Biochemist: How does a small protein hold on to a site that mixes backbone groups needing hydrogen bonds, hydrophobic patches and charged side chains? The target is the single-stranded DNA-binding protein of Fructobacillus fructosus, possibly one domain of it.

Target sequence: MINRVVLTGRLTKDVEVRYTQSGVAVGSFNLAVQRPFKDANGERESDFINAVIWRKAAENFANFTGKGALVAIEGRLQTRN

Starting 79-residue minibinder: SNAYINVPRAVFAPGPPPTRQELEDALRAVQIMIANADPKDKAELRRLRRLERQLKRALKDGSPVKLKLIKGDDKGPYQ

Folding the sequences together gives this model.
Amino acid sequence: MINRVVLTGRLTKDVEVRYTQSGVAVGSFNLAVQRPFKDANGERESDFINAVIWRKAAENFANFTGKGALVAIEGRLQTRN
Amino acid sequence: SNAYINVPRAVFAPGPPPTRQELEDALRAVQIMIANADPKDKAELRRLRRLERQLKRALKDGSPVKLKLIKGDDKGPYQ
Repeated sequence: MINRVVLTGRLTKDVEVRYTQSGVAVGSFNLAVQRPFKDANGERESDFINAVIWRKAAENFANFTGKGALVAIEGRLQTRN
Repeated sequence: SNAYINVPRAVFAPGPPPTRQELEDALRAVQIMIANADPKDKAELRRLRRLERQLKRALKDGSPVKLKLIKGDDKGPYQ
């Protein structure tokens, strides 16, 4: 099945890293993604998108980024219960 | 129950300055991560063609964006 998302945006805050009971790293982050057109006030609104990165990549991402970093991601849209 | 993106790949640079439309949307998200990479990975297409020639030499030339590729997988909590 096709499920693919590509976004560019900026981190709204530092990546949060947590570990599962089995020791797997999980990095949670949020991107501010600008919309391509302006609103009635001439301003571009942003969407705030939650994202997750796993394992060693999570630790590396958190170590090398911070609030305001420019990021491009490719991933899959998922839901959680 | 909220939606999120599970990210097996990201490219980043520290903030700010870029713009010029954030380097033309990070060179079209590194040319859609070089057309959805794989075949045969080749050191992930030679580090996404060295971050597509560092965003075509910072939209010719430029600025000093230092990009890095972070690779993961999309297995989530499963191994």

Structural biologist: The binder pairs its first strand with target strands, while its loops and second strand add side-chain contacts. All structures and binding effects here are computed, with no experimental confirmation.

Biochemist: With that design as the baseline, what does the binder change P18I do?

Structural biologist: Predicted binding is greatly reduced. The loop proline rests against target L70, whereas the isoleucine variant has no reliable bound arrangement. The rigid ring may help shape this loop.

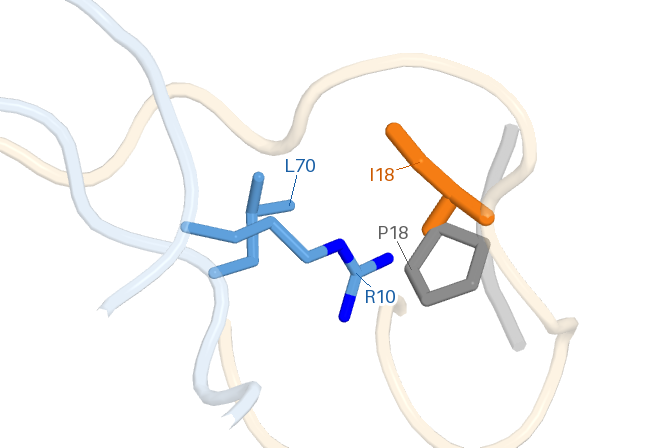
P18I overlaid on the earlier pose, with the old side chain gray, the new one orange, and target R10 and L70 blue. The close-ups each come from a single predicted structure, whose polar contacts are dashed; the text follows the consensus of the predictions, so the two can differ.

Biochemist: What about N6M+R9Q+P77Q?

Structural biologist: It ranks lower. In the baseline, N6 hydrogen-bonds to target W54 and Q78, R9 forms a salt bridge with target E74, and P77 lies against target W54. Giving up those polar interactions could matter, but the variant cannot be placed with confidence.

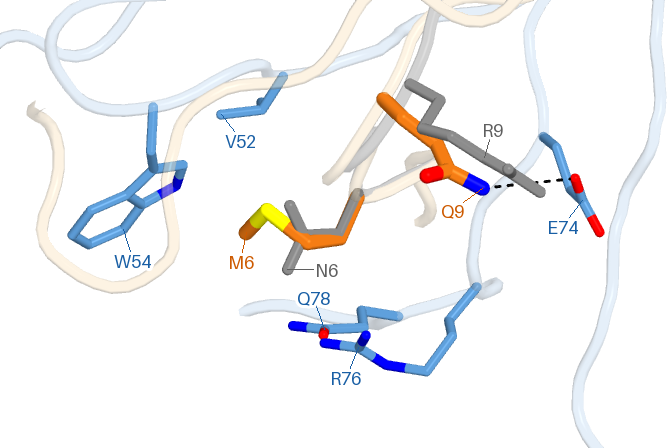
N6M and R9Q with target W54, E74 and Q78.

Biochemist: And G15F+E22M+G72F?

Structural biologist: Predicted affinity decreases sharply, and no dependable complex emerges. Methionine cannot keep the salt bridge from binder E22 to target R10. Both loop glycines only graze the target, but phenylalanine could restrict their backbones, so the blame remains unassigned.

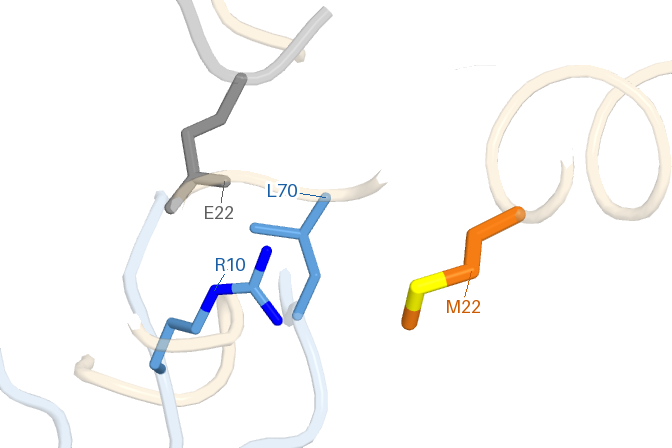
E22M overlaid on the earlier pose, with target R10 and L70.

Biochemist: How does R9M+E22Q+I70N fare?

Structural biologist: It ranks far lower, with its placement uncertain. It removes the charges that pair with target E74 and R10, and puts a polar amide where the second strand's I70 meets target A57, N60 and F61.

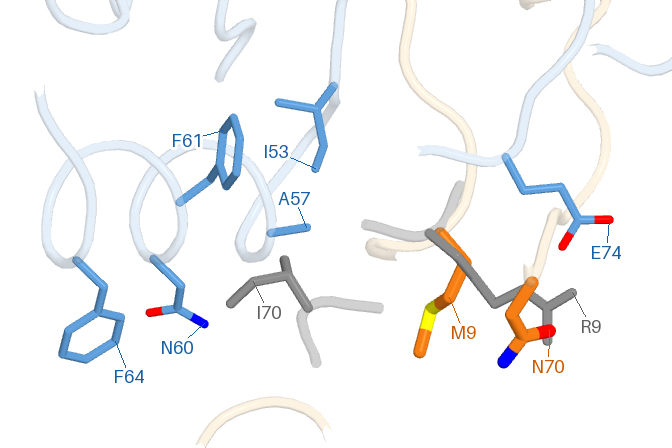
I70N and R9M overlaid on the earlier pose, with target A57, N60, F61 and E74.

Biochemist: What happens with A3R+F12Y+A26D?

Structural biologist: It is predicted to impair binding severely, leaving no trustworthy pose. Binder F12 sits against target F61, F64 and T65, where an added hydroxyl may be unwelcome. The other changes put charges on two lightly contacting positions.

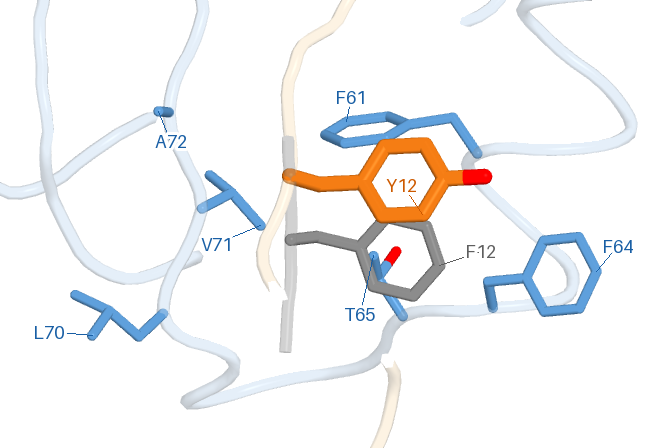
F12Y with target F61, F64 and T65.

Biochemist: And N2D+E22F+Y78F?

Structural biologist: Predicted binding is much reduced, and the new contacts are unresolved. Binder N2 bonds to target R80 through its backbone, and binder Y78 has no consistent contact, so losing the charge opposite target R10 is a plausible cause.

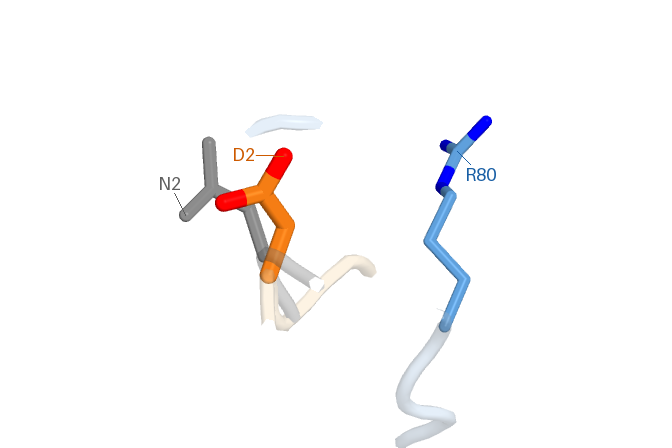
N2D with target R80.

Biochemist: What does N2E+N6R+I32V give?

Structural biologist: Predicted binding is improved, making this the baseline. E2 keeps the backbone bond to target R80 and adds a salt bridge. R6 lies against target W54 and Q78, where asparagine made hydrogen bonds, although it approaches the like charge of target R76. V32, like isoleucine, only brushes target V6. Elsewhere, binder D74 gains a salt bridge to target R76. The added charge pairs may help, but no change is isolated.

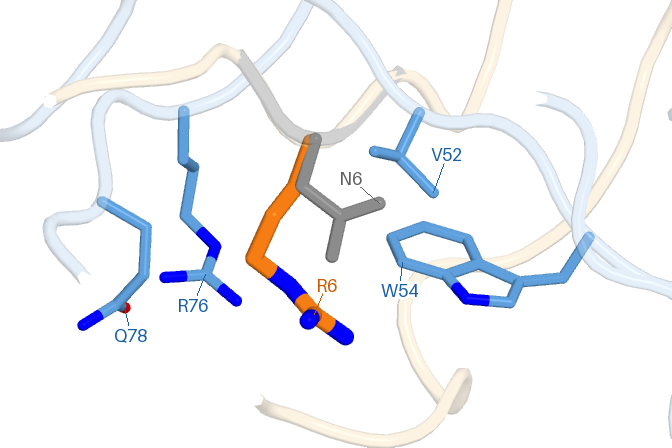
N6R with target W54, R76 and Q78.

Biochemist: What about F12V alone?

Structural biologist: The modelled interface improves, and V12 is carried forward. Valine touches the same target residues, F61, F64, T65 and V71, while binder V7, A10 and K68 gain contacts with target I53, F61 and F64, respectively. A smaller, strand-favoring residue may let its neighbors settle closer, despite some lost loop contacts.

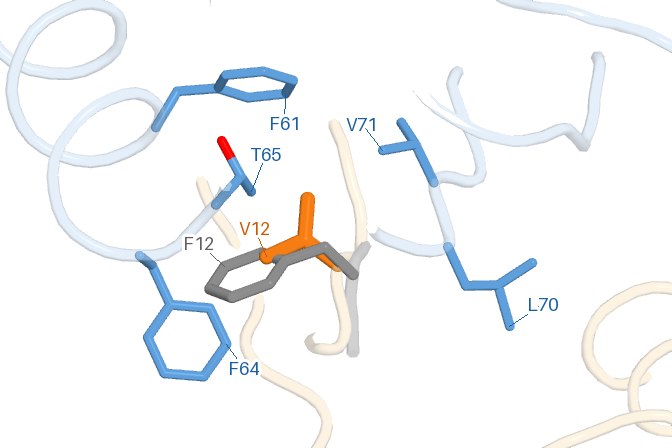
F12V with target F61, F64, T65 and V71.

Biochemist: How about E22S+D73A+G76F?

Structural biologist: The modelled interface deteriorates markedly. S22 and A73 lose the salt bridges to target R10 and R55. F76 trades glycine's backbone bond to target R55 for packing against target V52 and W54, which apparently cannot compensate.

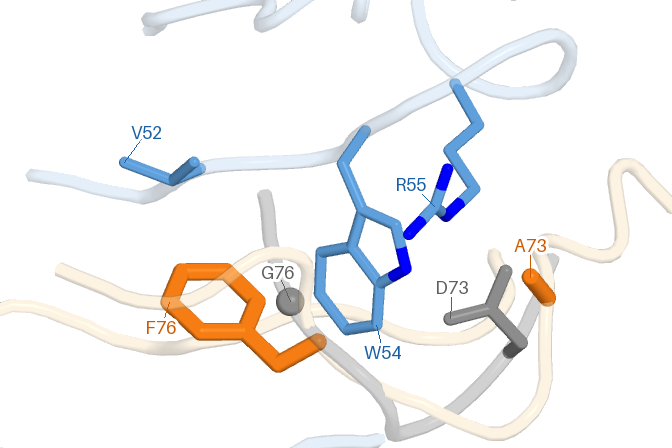
G76F and D73A with target V52, W54 and R55.

Biochemist: And R9Y+E22S+A29M?

Structural biologist: It ranks far below the baseline and has no convincing bound position. The charges facing target E74 and R10 disappear, and methionine might crowd the spot where alanine skims target V6 and T8.

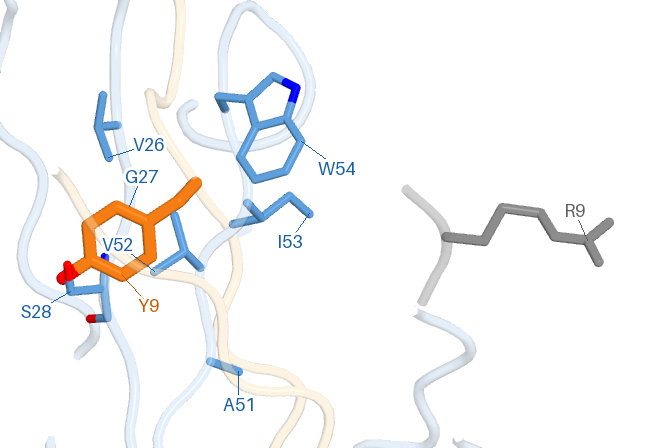
R9Y overlaid on the earlier pose, with target residues including S28, V52 and W54.

Biochemist: What does Y4H+V11I+I70L do?

Structural biologist: Predicted affinity decreases substantially. H4 retains contact with target N50, V52 and Q78 but loses tyrosine's reach to target T79 and R80. I11 keeps the backbone bond to target A72, and L70 shifts along the target helix, exchanging A57 for F64. Either packing difference could contribute.

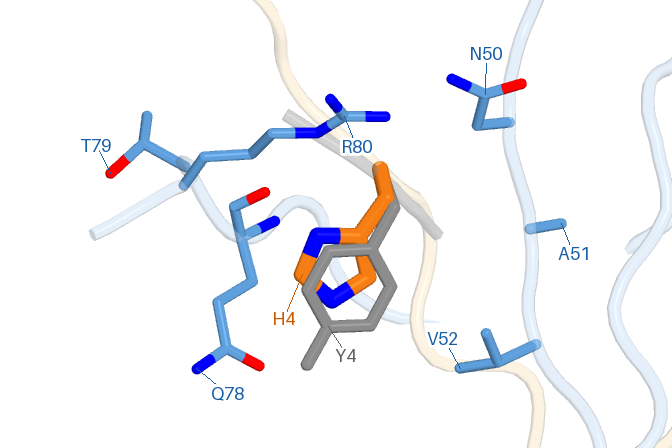
Y4H with target N50, V52, Q78, T79 and R80.

Biochemist: And P8T+P14G+A26F?

Structural biologist: This variant ranks higher and becomes the baseline. Proline lacks a backbone NH, and these two strand prolines simply rest against target G75 and F64. T8 and G14 now make backbone hydrogen bonds with target E74 and L70. F26 covers target T8, L70, V71 and A72, a patch alanine hardly reaches. Both fuller strand pairing and greater hydrophobic burial are plausible reasons.

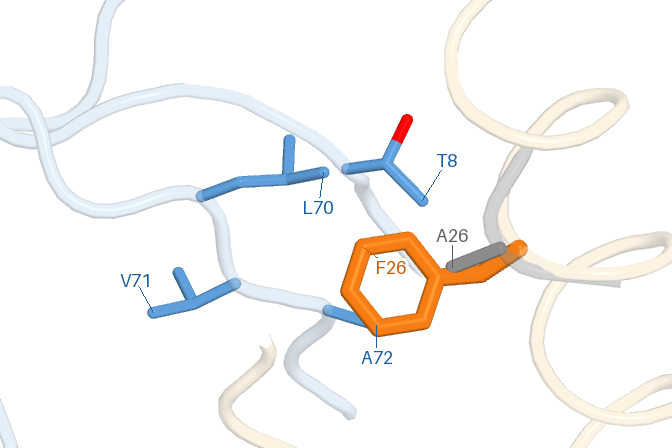
A26F with target T8, L70, V71 and A72.

Biochemist: What comes of A3I+R6E+D25N?

Structural biologist: Predicted binding is essentially unchanged, so the baseline stays. I3 gains packing against target L77, and E6 replaces the like-charge encounter with target R76 by a salt bridge, but loses contact with target Q78. Binder position 25 remains peripheral. Gains and losses may cancel.

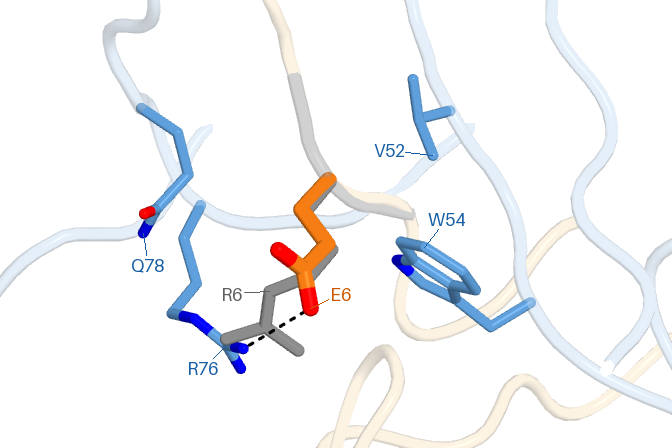
R6E with target W54, R76 and Q78.

Biochemist: How does A3Y+G14P+F26A compare?

Structural biologist: It ranks much lower. Y3 gains contact with target L77 and T79, but P14 loses the backbone bond to target L70, and A26 gives up phenylalanine's broad packing. That suggests binder G14, F26 or both matter.

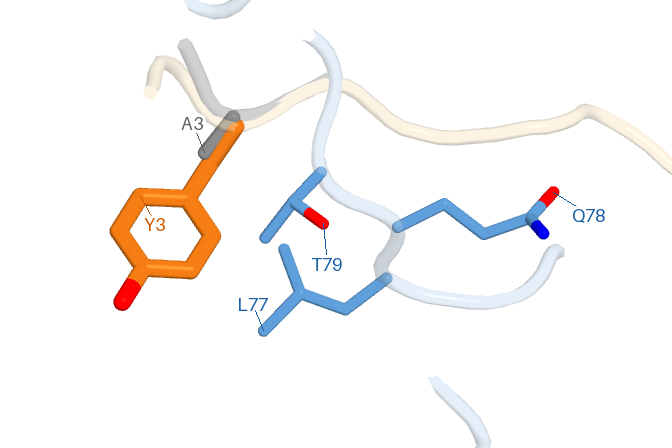
A3Y with target L77, Q78 and T79.

Biochemist: And E22P by itself?

Structural biologist: It is predicted to impair binding greatly. Proline still touches target L70, but the salt bridge to target R10 goes. Binder G14 and P16 also lose hydrogen bonds, and binder P18 leaves target L70, so loop distortion may compound the missing charge.

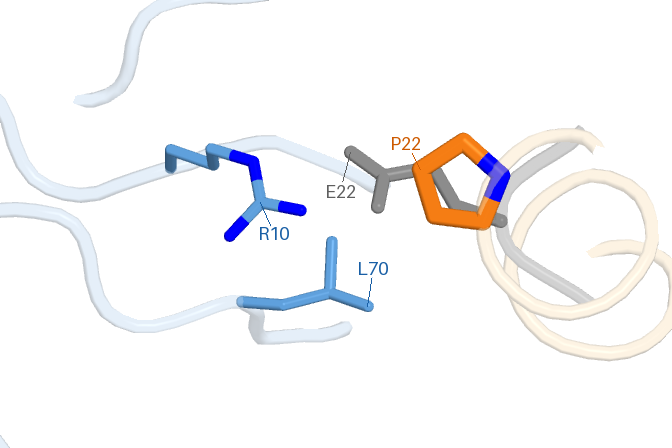
E22P with target R10 and L70.

Biochemist: What about Y4V+R6F+G14H?

Structural biologist: The modelled interface deteriorates considerably. V4 picks up target A51 but stops packing against target Q78 and T79. F6 adds contact with target V52 but loses the hydrogen bond to target Q78. H14 engages target F64 instead of pairing with target L70, possibly loosening the strand's end.

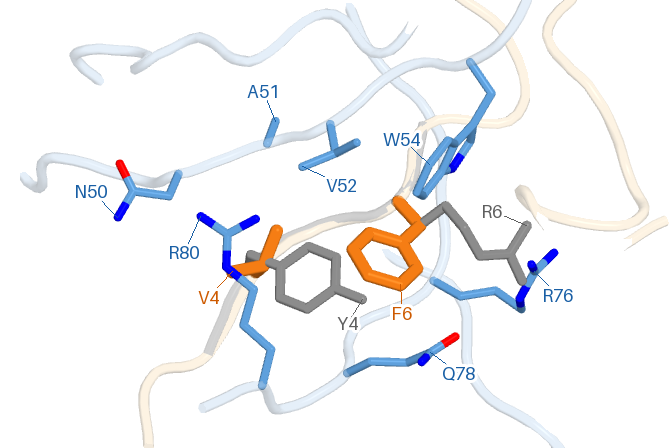
Y4V and R6F with target A51, V52, W54 and Q78.

Biochemist: Which design is best overall?

Structural biologist: The one carrying N2E+N6R+P8T+F12V+P14G+A26F+I32V, which ranks far higher than the start and has a confidently modelled interface.

Its sequence: SEAYIRVTRAVVAGGPPPTRQELEDFLRAVQVMIANADPKDKAELRRLRRLERQLKRALKDGSPVKLKLIKGDDKGPYQ

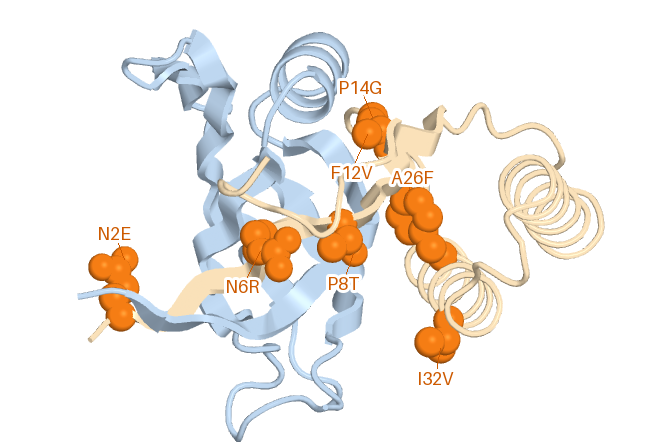
The final complex, with the target pale blue, the binder pale orange, and side chains that differ from the start as orange spheres.

Biochemist: So what does this target want from a binder?

Structural biologist: The predictions favor a long strand, binder positions 2 to 14, whose backbone is free to pair with the target. Along it, Y4 offers a broad aromatic surface, while I5 and V7 supply branched hydrophobic packing. Compact valine is preferred over phenylalanine at 12, the only gain traced to a single change. Beyond the strand, F26, M33 and I70 cover hydrophobic surface around target A72 and F61.

They also favor complementary charges: binder E22 opposite target R10, since every variant replacing it ranks far lower, and, less certainly, binder R9, E2 and D73 opposite target E74, R80 and R55. Binder position 6 appears to tolerate either charge.

The predictions argue against isoleucine at 18 and proline at 22. With evidence only from combined changes, they also disfavor prolines in the pairing strand, smaller residues at 4 or 26, and trading salt bridges for hydrophobic bulk.